# Fitting a minibinder to the strand edge of a flavodoxin-like domain

Target, a flavodoxin-like fold domain-containing protein from Bacteroidales: MVTIVFAHPWHGSFNKAILDAIIDEYDNNNVAYEVLDLHKDNFNPVFTEDELSVYNKGKVLDPLILRYQQVIKKSDKMIFIFPNWWNTMPAILKGFFDKVLLKDFAFNYEGGFNALLDIEQSLIITTSEHPSPNFKNTIENGLIGDMLKPVGIRNSVWLSCEGTSKGTDEMRESFIDLVKQAIR

Starting binder, 66 residues: MSKKERESYEKLDRLAEEAAKESPGSKEFDKIAREALSEFMNSSVEDRSLTVTIDSKGKITRLTLS

Structure prediction before any mutation:
Amino acid sequence: MVTIVFAHPWHGSFNKAILDAIIDEYDNNNVAYEVLDLHKDNFNPVFTEDELSVYNKGKVLDPLILRYQQVIKKSDKMIFIFPNWWNTMPAILKGFFDKVLLKDFAFNYEGGFNALLDIEQSLIITTSEHPSPNFKNTIENGLIGDMLKPVGIRNSVWLSCEGTSKGTDEMRESFIDLVKQAIR
Amino acid sequence: MSKKERESYEKLDRLAEEAAKESPGSKEFDKIAREALSEFMNSSVEDRSLTVTIDSKGKITRLTLS
């Protein structure tokens, strides 16, 4: 099963068009998937005092987070779709990593640090309004190196579309074709 | 590492070297990048990552294997 994490607030956006193309491809090929649409689900990315009070006890207070964890646990592949905001991911996606990939679900400290997930492949799909040379470090070292690999999410591919503010229909079609190739 | 994994690992390295000889945005670069993507997605290449970047004109301008 494929878990798709979607972190864009607008359904008319290029990020949404990318999501729709993936869904159409998977539906046509009978691939099992679930979409975690963080904005549509009203996911709260900010730790509350109550959440922190039970963090070390391995308790999850928000049933939405528990549902997300159950979906992720069934997956052998993950897809992340988000815009480049301020040379990083949107706050809502950062909160997904903060509050969903928790101790005793994604990792533990039993005889040292241990990854608890076993996800064979990840696909990271980003859009940037402008050329973004520093975004490379954020994704390759930050997200892939320090957030995904340590918890057992492996074999990452980053598909990056830059310059979308000046993008043409040809650019959008070319990028969607590349995304479709990656998921076939 | 299995034989298939080693062959894929080596093929990906060769494709990255071939891409380095081509101009970003060229048809030759596009062909190599798409071959590398297909090879990566159809193999178990643990602890590696692949980046492909498209510019505002829809041309592939970056292929990075880590």
């Amino acid at each position: 099963m494929v878990t798709i994490v979607f972190a864009h607030p607008w359904h008319g956006s290029f990020n949404k068009a990318i999501l729709d193309a993936i869904i159409d491809e998977y539906d046509n090929n009978n691939v099992a998937y679930e979409v975690l649409d963080l904005h549509k689900d009203n996911f709260n990315p900010v730790f509350t005092e109550d959440e922190l009070s039970v963090y070390n006890k391995g308790k999850v207070l928000d049933p939405l987070i528990l549902r997300y964890q159950q979906v992720i646990k069934k997956s052998d592949k993950m897809i992340f779709i988000f815009p480049n905001w301020w040379n990083t991911m949107p706050a809502i996606l950062k909160g997904f990593f903060d509050k969903v990939l928790l101790k005793d679900f994604a990792f533990n400290y039993e005889g040292g640090f241990n990854a608890l997930l076993d996800i064979e492949q990840s696909l990271i799909i980003t859009t940037s309004e402008h050329p973004s040379p520093n975004f490379k470090n954020t994704i390759e070292n930050g997200l892939i190196g320090d957030m995904l690999k340590p918890v057992g999410i492996r074999n990452s591919v980053w598909l990056s579309c830059e310059g979308t503010s000046k993008g043409t229909d040809e650019m959008r079609e070319s990028f969607i074709d590349l995304v479709k190739q990656a998921i076939r | 590492m299995s034989k298939k994994e080693r062959e894929s690992y080596e093929k990906l390295d060769r494709l990255a070297e071939e891409a380095a000889k081509e101009s970003p945005g060229s048809k030759e670069f596009d062909k190599i990048a798409r071959e590398a993507l297909s090879e990566f997605m159809n193999s178990s290449v643990e602890d590696r990552s692949l980046t492909v970047t498209i510019d505002s004109k829809g041309k592939i301008t970056r292929l990075t294997l880590s």

The site centres on the target strand S156 to E162, which pairs with the binder's first strand through backbone hydrogen bonds. On one side, a target helix presents F175, L178, Q181 and A182, partly covered by the binder's second helix. On the other, target K136 and E140 face the binder's second strand.

All structures and outcomes here are computed, not measured. Each candidate is built on the baseline, the best design so far, and compared with it.

## 1. Positions 34, 48 and 62

The swaps are R to Q at position 34, R to S at 48 and R to D at 62. Binder R34 hydrogen-bonds to target Q181, R48 grazes N155 and S156, and R62 forms a salt bridge with E140.

The candidate scores below the baseline. S48 adds backbone bonds, but Q34 hardly reaches Q181, and D62 pairs with target K136 while placing negative charge beside E140. The lost bonds and the repulsion may both contribute.

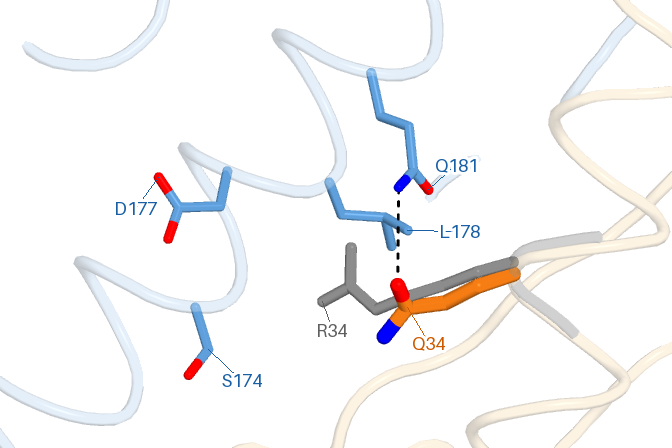
R to Q at position 34 near target L178 and Q181, with the old side chain gray, the new one orange and target residues blue. Dashes in these pictures mark polar contacts in a single prediction; only those that persist from model to model count as bonds in the text.

## 2. Positions 45, 54 and 64

This candidate changes V to I at position 45, I to L at 54 and T to I at 64. Binder I54 rests on target F175 and L178, while V45 and T64 only brush N155 and E140, respectively.

The prediction is essentially unchanged. L54 keeps the strand pairing and lies against target M171, S174 and F175, probably trading one hydrophobic fit for a similar one.

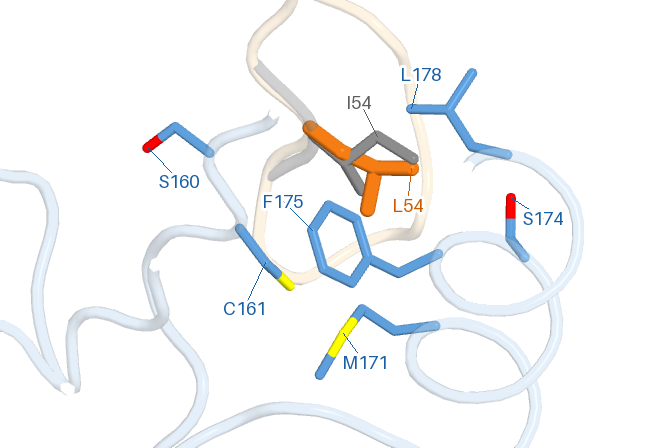
I to L at position 54, with target M171, S174, F175 and L178.

## 3. Positions 40, 46 and 57

The swaps are F to W at position 40, E to V at 46 and K to R at 57. Binder F40 covers target N155 to V157, E46 has a backbone bond to N155, and K57 skims M171.

The modelled interface deteriorates. Contacts at 46 and 57 persist, but W40 leaves target S156, and binder M41 loses Q121 and V157. The larger ring may displace its neighbour.

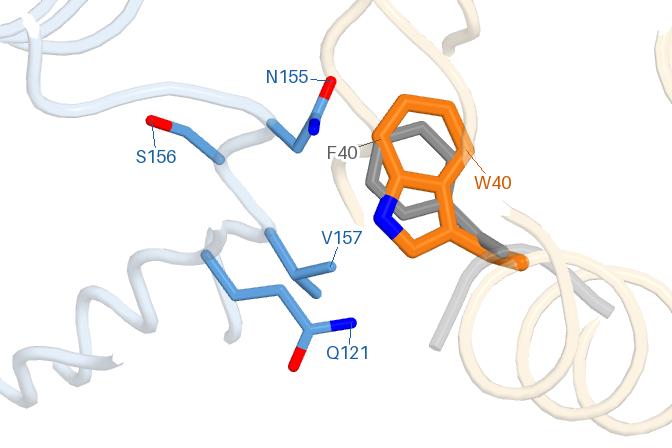
F to W at position 40, with target Q121 and N155 to V157.

## 4. Positions 42, 52 and 64

Here the changes are N to H at position 42, V to I at 52 and T to R at 64. Binder V52 sits on target L159 and L178; N42 has only glancing contact with R184, as does T64 with E140.

The result is a predicted gain, and all three swaps enter the baseline. H42 hydrogen-bonds to the backbone of target R184, I52 retains L159 but not L178, and R64 forms a salt bridge with E140. A second positive charge beside that acid is a plausible benefit, although no swap is tested alone.

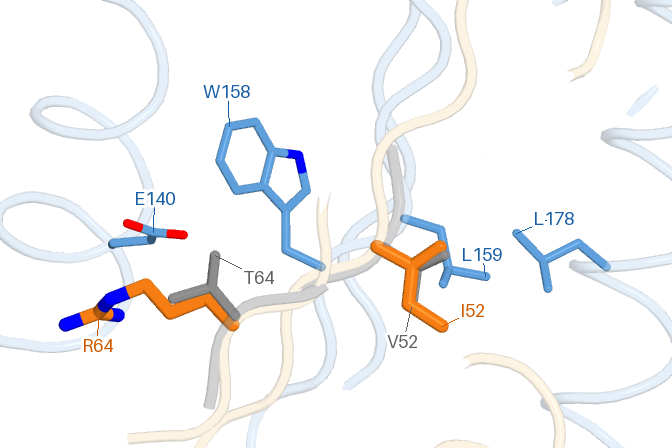
V to I at position 52 and T to R at 64, with target E140, W158, L159 and L178.

## 5. Positions 40, 47 and 56

The swaps are F to W at position 40, D to Q at 47 and S to E at 56. Binder F40 contacts target N155 and V157, D47 lies against K149, and S56 touches G163.

This design is predicted to bind much more weakly. Q47 loses target K149, while E56 reaches K166. As in candidate 3, binder M41 leaves V157, and R34 now loses packing too. Tryptophan again seems to disturb the helix, though the other swaps may add to the loss.

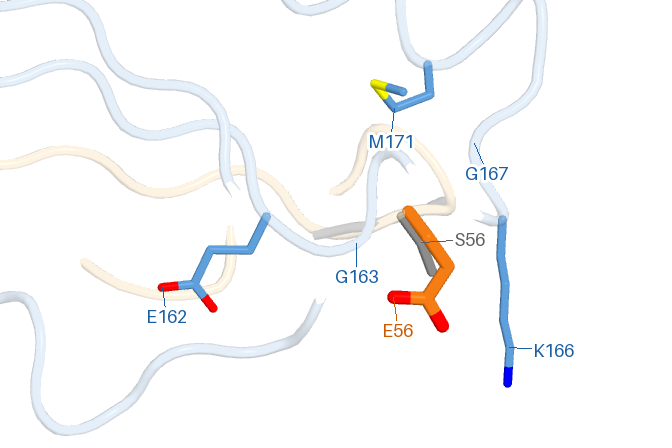
S to E at position 56, with target E162, G163 and K166.

## 6. Positions 46 and 62

The changes are E to S at position 46 and R to Q at 62. Binder E46 now only grazes target N155, whereas R62 touches K136 and pairs with E140.

The candidate scores level with the baseline. Q62 makes no lasting contact, but binder R64 still serves E140, which may make the salt bridge from 62 dispensable.

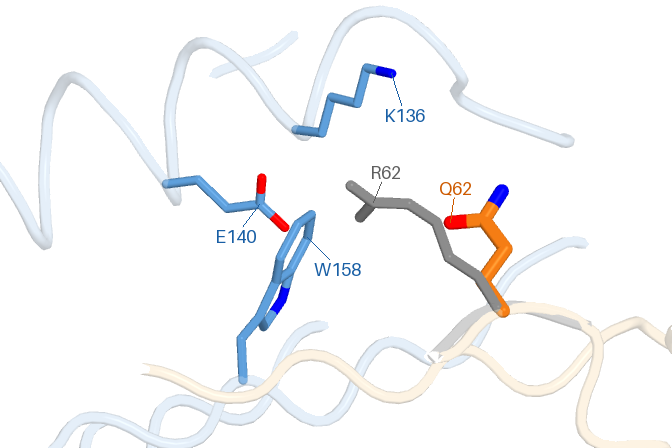
R to Q at position 62, with target K136, E140 and W158.

## 7. Positions 47 and 62

D to P at position 47 accompanies R to Q at 62. Binder D47 touches target K149 and bonds to N155 through its backbone; R62 pairs with E140.

By the model, this design is less likely to bind. Q62 again disengages. P47 makes a backbone bond to K149 instead of N155, and binder R48 loses its pairing with target S156, although E46 gains a salt bridge to R154. Since candidate 6 tolerates Q62, proline reshaping the loop is the likelier cause.

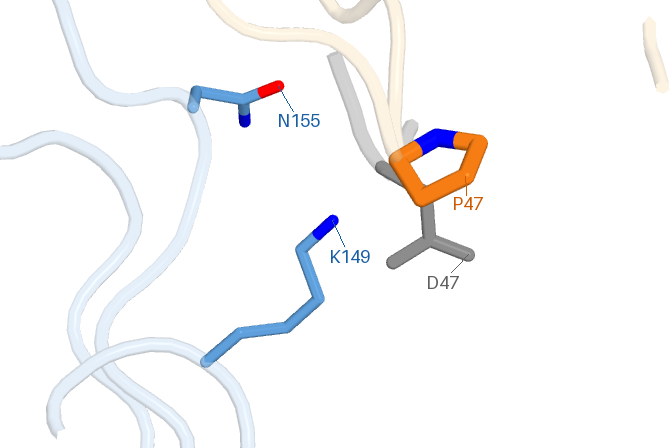
D to P at position 47, with target K149 and N155.

## 8. Positions 42 and 54

The swaps are H to Y at position 42 and I to S at 54. Binder H42 bonds to target R184, and I54 rests on M171 and F175.

The modelled interface holds steady. Y42 loses its contact and S54 keeps only backbone pairing, while binder S38 gains a hydrogen bond to Q181. Neither original side chain appears essential, though the contacts do not fully explain the tolerance.

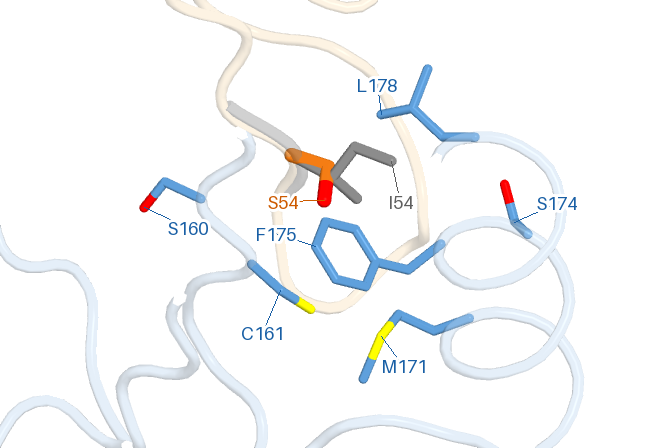
I to S at position 54, with target M171, F175 and L178.

## 9. Positions 37, 40 and 62

This candidate changes L to Y at position 37, F to I at 40 and R to P at 62. Binder L37 nestles against target L178, Q181 and A182, F40 covers N155 and V157, and R62 pairs with E140.

A large predicted loss follows. The binder has no reliable placement, so new contacts cannot be read. Tyrosine might crowd the helix contact, isoleucine might underfill its site, and proline could disrupt the binder's second strand.

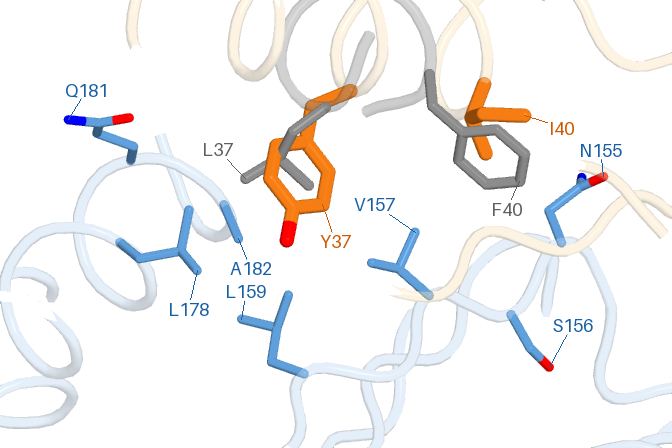
L to Y at position 37 and F to I at 40, with target N155, V157, L178 and A182.

## 10. Positions 46 and 54

The swaps are E to P at position 46 and I to M at 54. Binder E46 skims target N155, and I54 contacts M171 and F175.

The modelled interface improves, and both swaps join the baseline. M54 keeps the strand pairing and spreads over target S174, F175 and L178, while P46 remains peripheral. Flexible methionine may fit this surface especially well, or proline may stiffen the loop favorably. With leucine and serine making little difference at 54, hydrophobicity alone is an unlikely explanation.

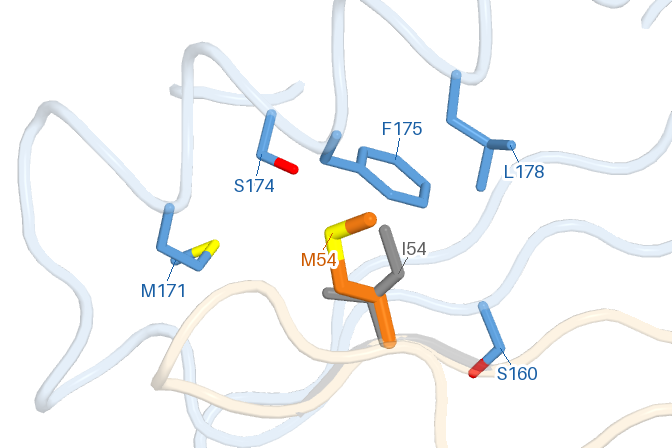
I to M at position 54, with target S174, F175 and L178.

## 11. Positions 56 and 62

The changes are S to G at position 56 and R to Y at 62. Binder S56 pairs with the backbone of target E162 and touches G163; R62 contacts K136 and E140.

There is no clear predicted gain or loss. G56 preserves the backbone pairing, and Y62 lies against K136 without a salt bridge. Binder R64 again probably suffices for E140.

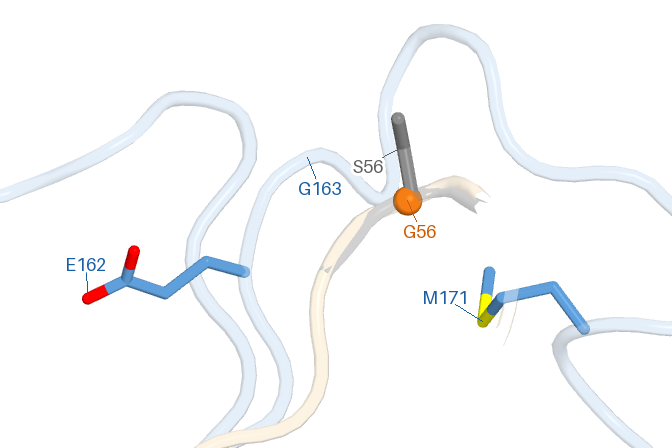
S to G at position 56, with target E162, G163 and M171.

## 12. Positions 5 and 56

E to Q at position 5 joins S to G at 56. Binder E5, in the first helix, has no regular target contact, while S56 meets target E162 and G163.

Predicted binding stays about the same. Q5 remains off the interface and G56 still pairs with E162, suggesting that the serine side chain adds little.

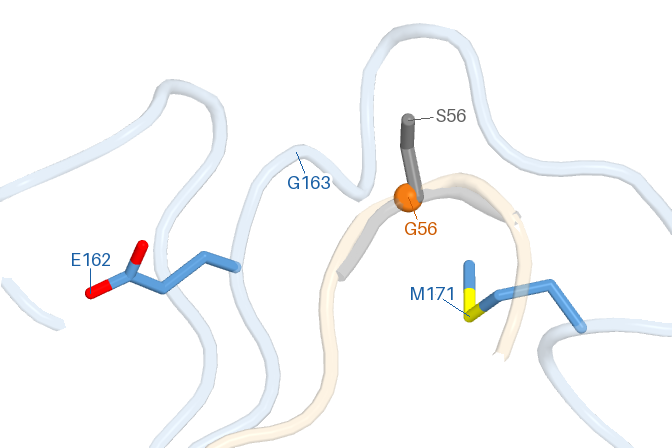
S to G at position 56, beside target E162 and G163.

## 13. Positions 37, 40 and 62

The swaps are L to F at position 37, F to K at 40 and R to T at 62. Binder L37 sits on target L178, Q181 and A182, F40 on N155 and V157, and R62 beside K136 and E140.

The candidate scores far below the baseline. F37 touches more of the target, adding V157 and L159, and K40 hydrogen-bonds to N155. However, binder L50 loses V157 and T62 disengages. Extra bulk at 37 and a charge against hydrophobic V157 probably spoil the fit.

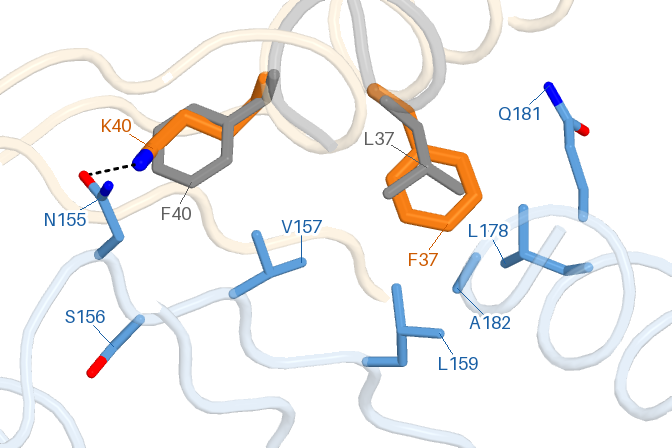
L to F at position 37 and F to K at 40, with target N155, V157, L159 and L178.

## 14. Positions 31 and 56

The changes are K to A at position 31 and S to G at 56. Binder K31 makes no lasting target contact; S56 meets target E162 and G163.

By the model, binding is about as likely as before. A31 stays clear of the target and G56 keeps its backbone bond. Binder D47 loses a salt bridge to target K149, so that pairing appears optional.

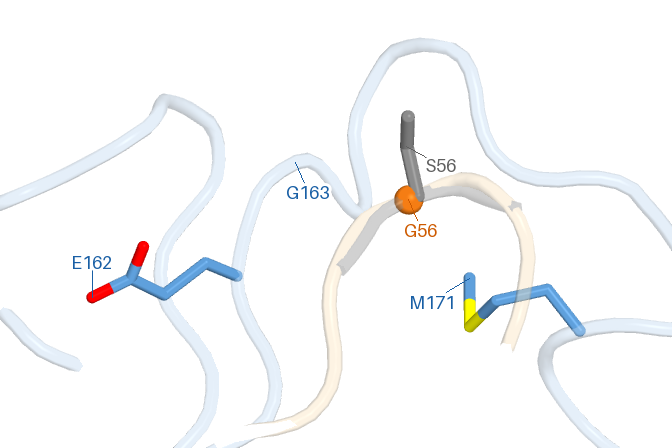
S to G at position 56, near target E162, G163 and M171.

## 15. Positions 37, 47 and 64

The swaps are L to R at position 37, D to E at 47 and R to G at 64. Binder L37 contacts target L178, Q181 and A182, D47 pairs with K149, and R64 with E140.

The modelled interface deteriorates sharply. R37 hydrogen-bonds to Q181 but abandons L178, and binder R34 and M41 lose contacts with the same target helix. E47 scarcely reaches K149, and G64 loses E140. The new polar bonds seemingly cannot replace the lost packing and salt bridges.

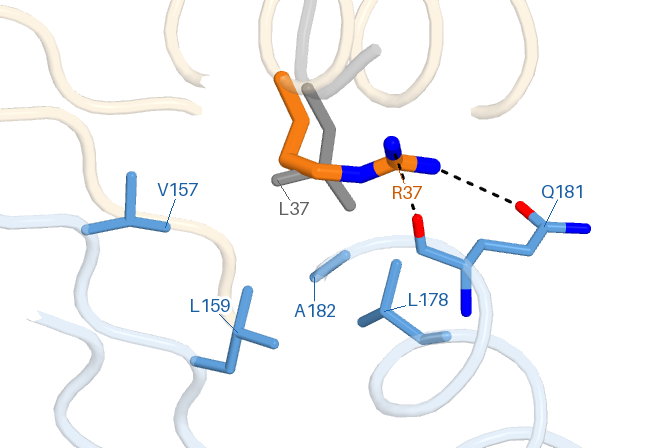
L to R at position 37, with target L178, Q181 and A182.

## 16. Positions 30 and 55

This candidate changes D to A at position 30 and D to N at 55. Binder D30 has no regular target contact, and D55 brushes target E162 and M171.

The score hardly moves. A30 and N55 remain just as peripheral, which probably explains why removing these charges matters so little.

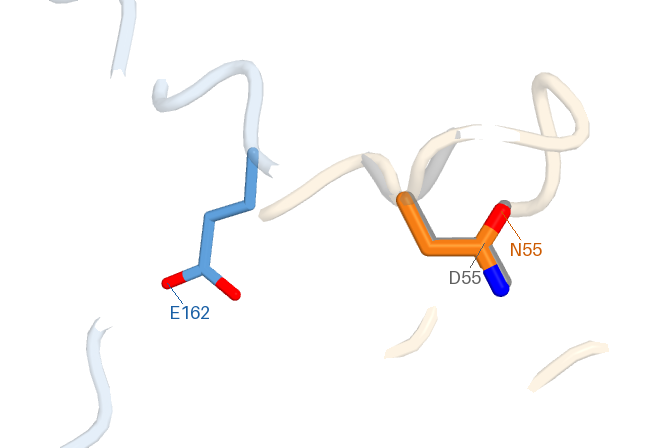
D to N at position 55, with target E162.

## What the target favors

The best design is candidate 10, carrying H42, P46, I52, M54 and R64. It scores above the start and has a confidently predicted interface.

Final binder: MSKKERESYEKLDRLAEEAAKESPGSKEFDKIAREALSEFMHSSVPDRSLTITMDSKGKITRLRLS

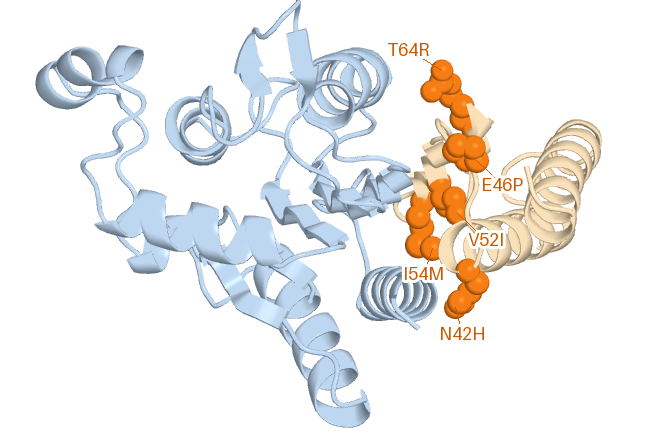
The final complex, with the target pale blue, the binder pale orange and side chains changed from the start as orange spheres.

The predictions favor a binder strand whose backbone, at positions 50, 52, 54 and 56, pairs with target S156 to E162. Hydrophobic L50, I52 and M54 cover V157, L159 and the F175–L178 surface, although 54 tolerates variety. On the binder helix, they favor leucine at 37, phenylalanine at 40 and methionine at 41, with R34 bonding to target Q181. Target E140 is best met by arginine, and with R64 present, position 62 accepts glutamine or tyrosine.

The predictions argue against bulky or charged replacements at 37 and 40, proline at 47, and an acid facing E140. Every candidate altering 37 or 40 scores lower, though always alongside other swaps. Positions 5, 30, 31 and 55 appear permissive, as does glycine at 56.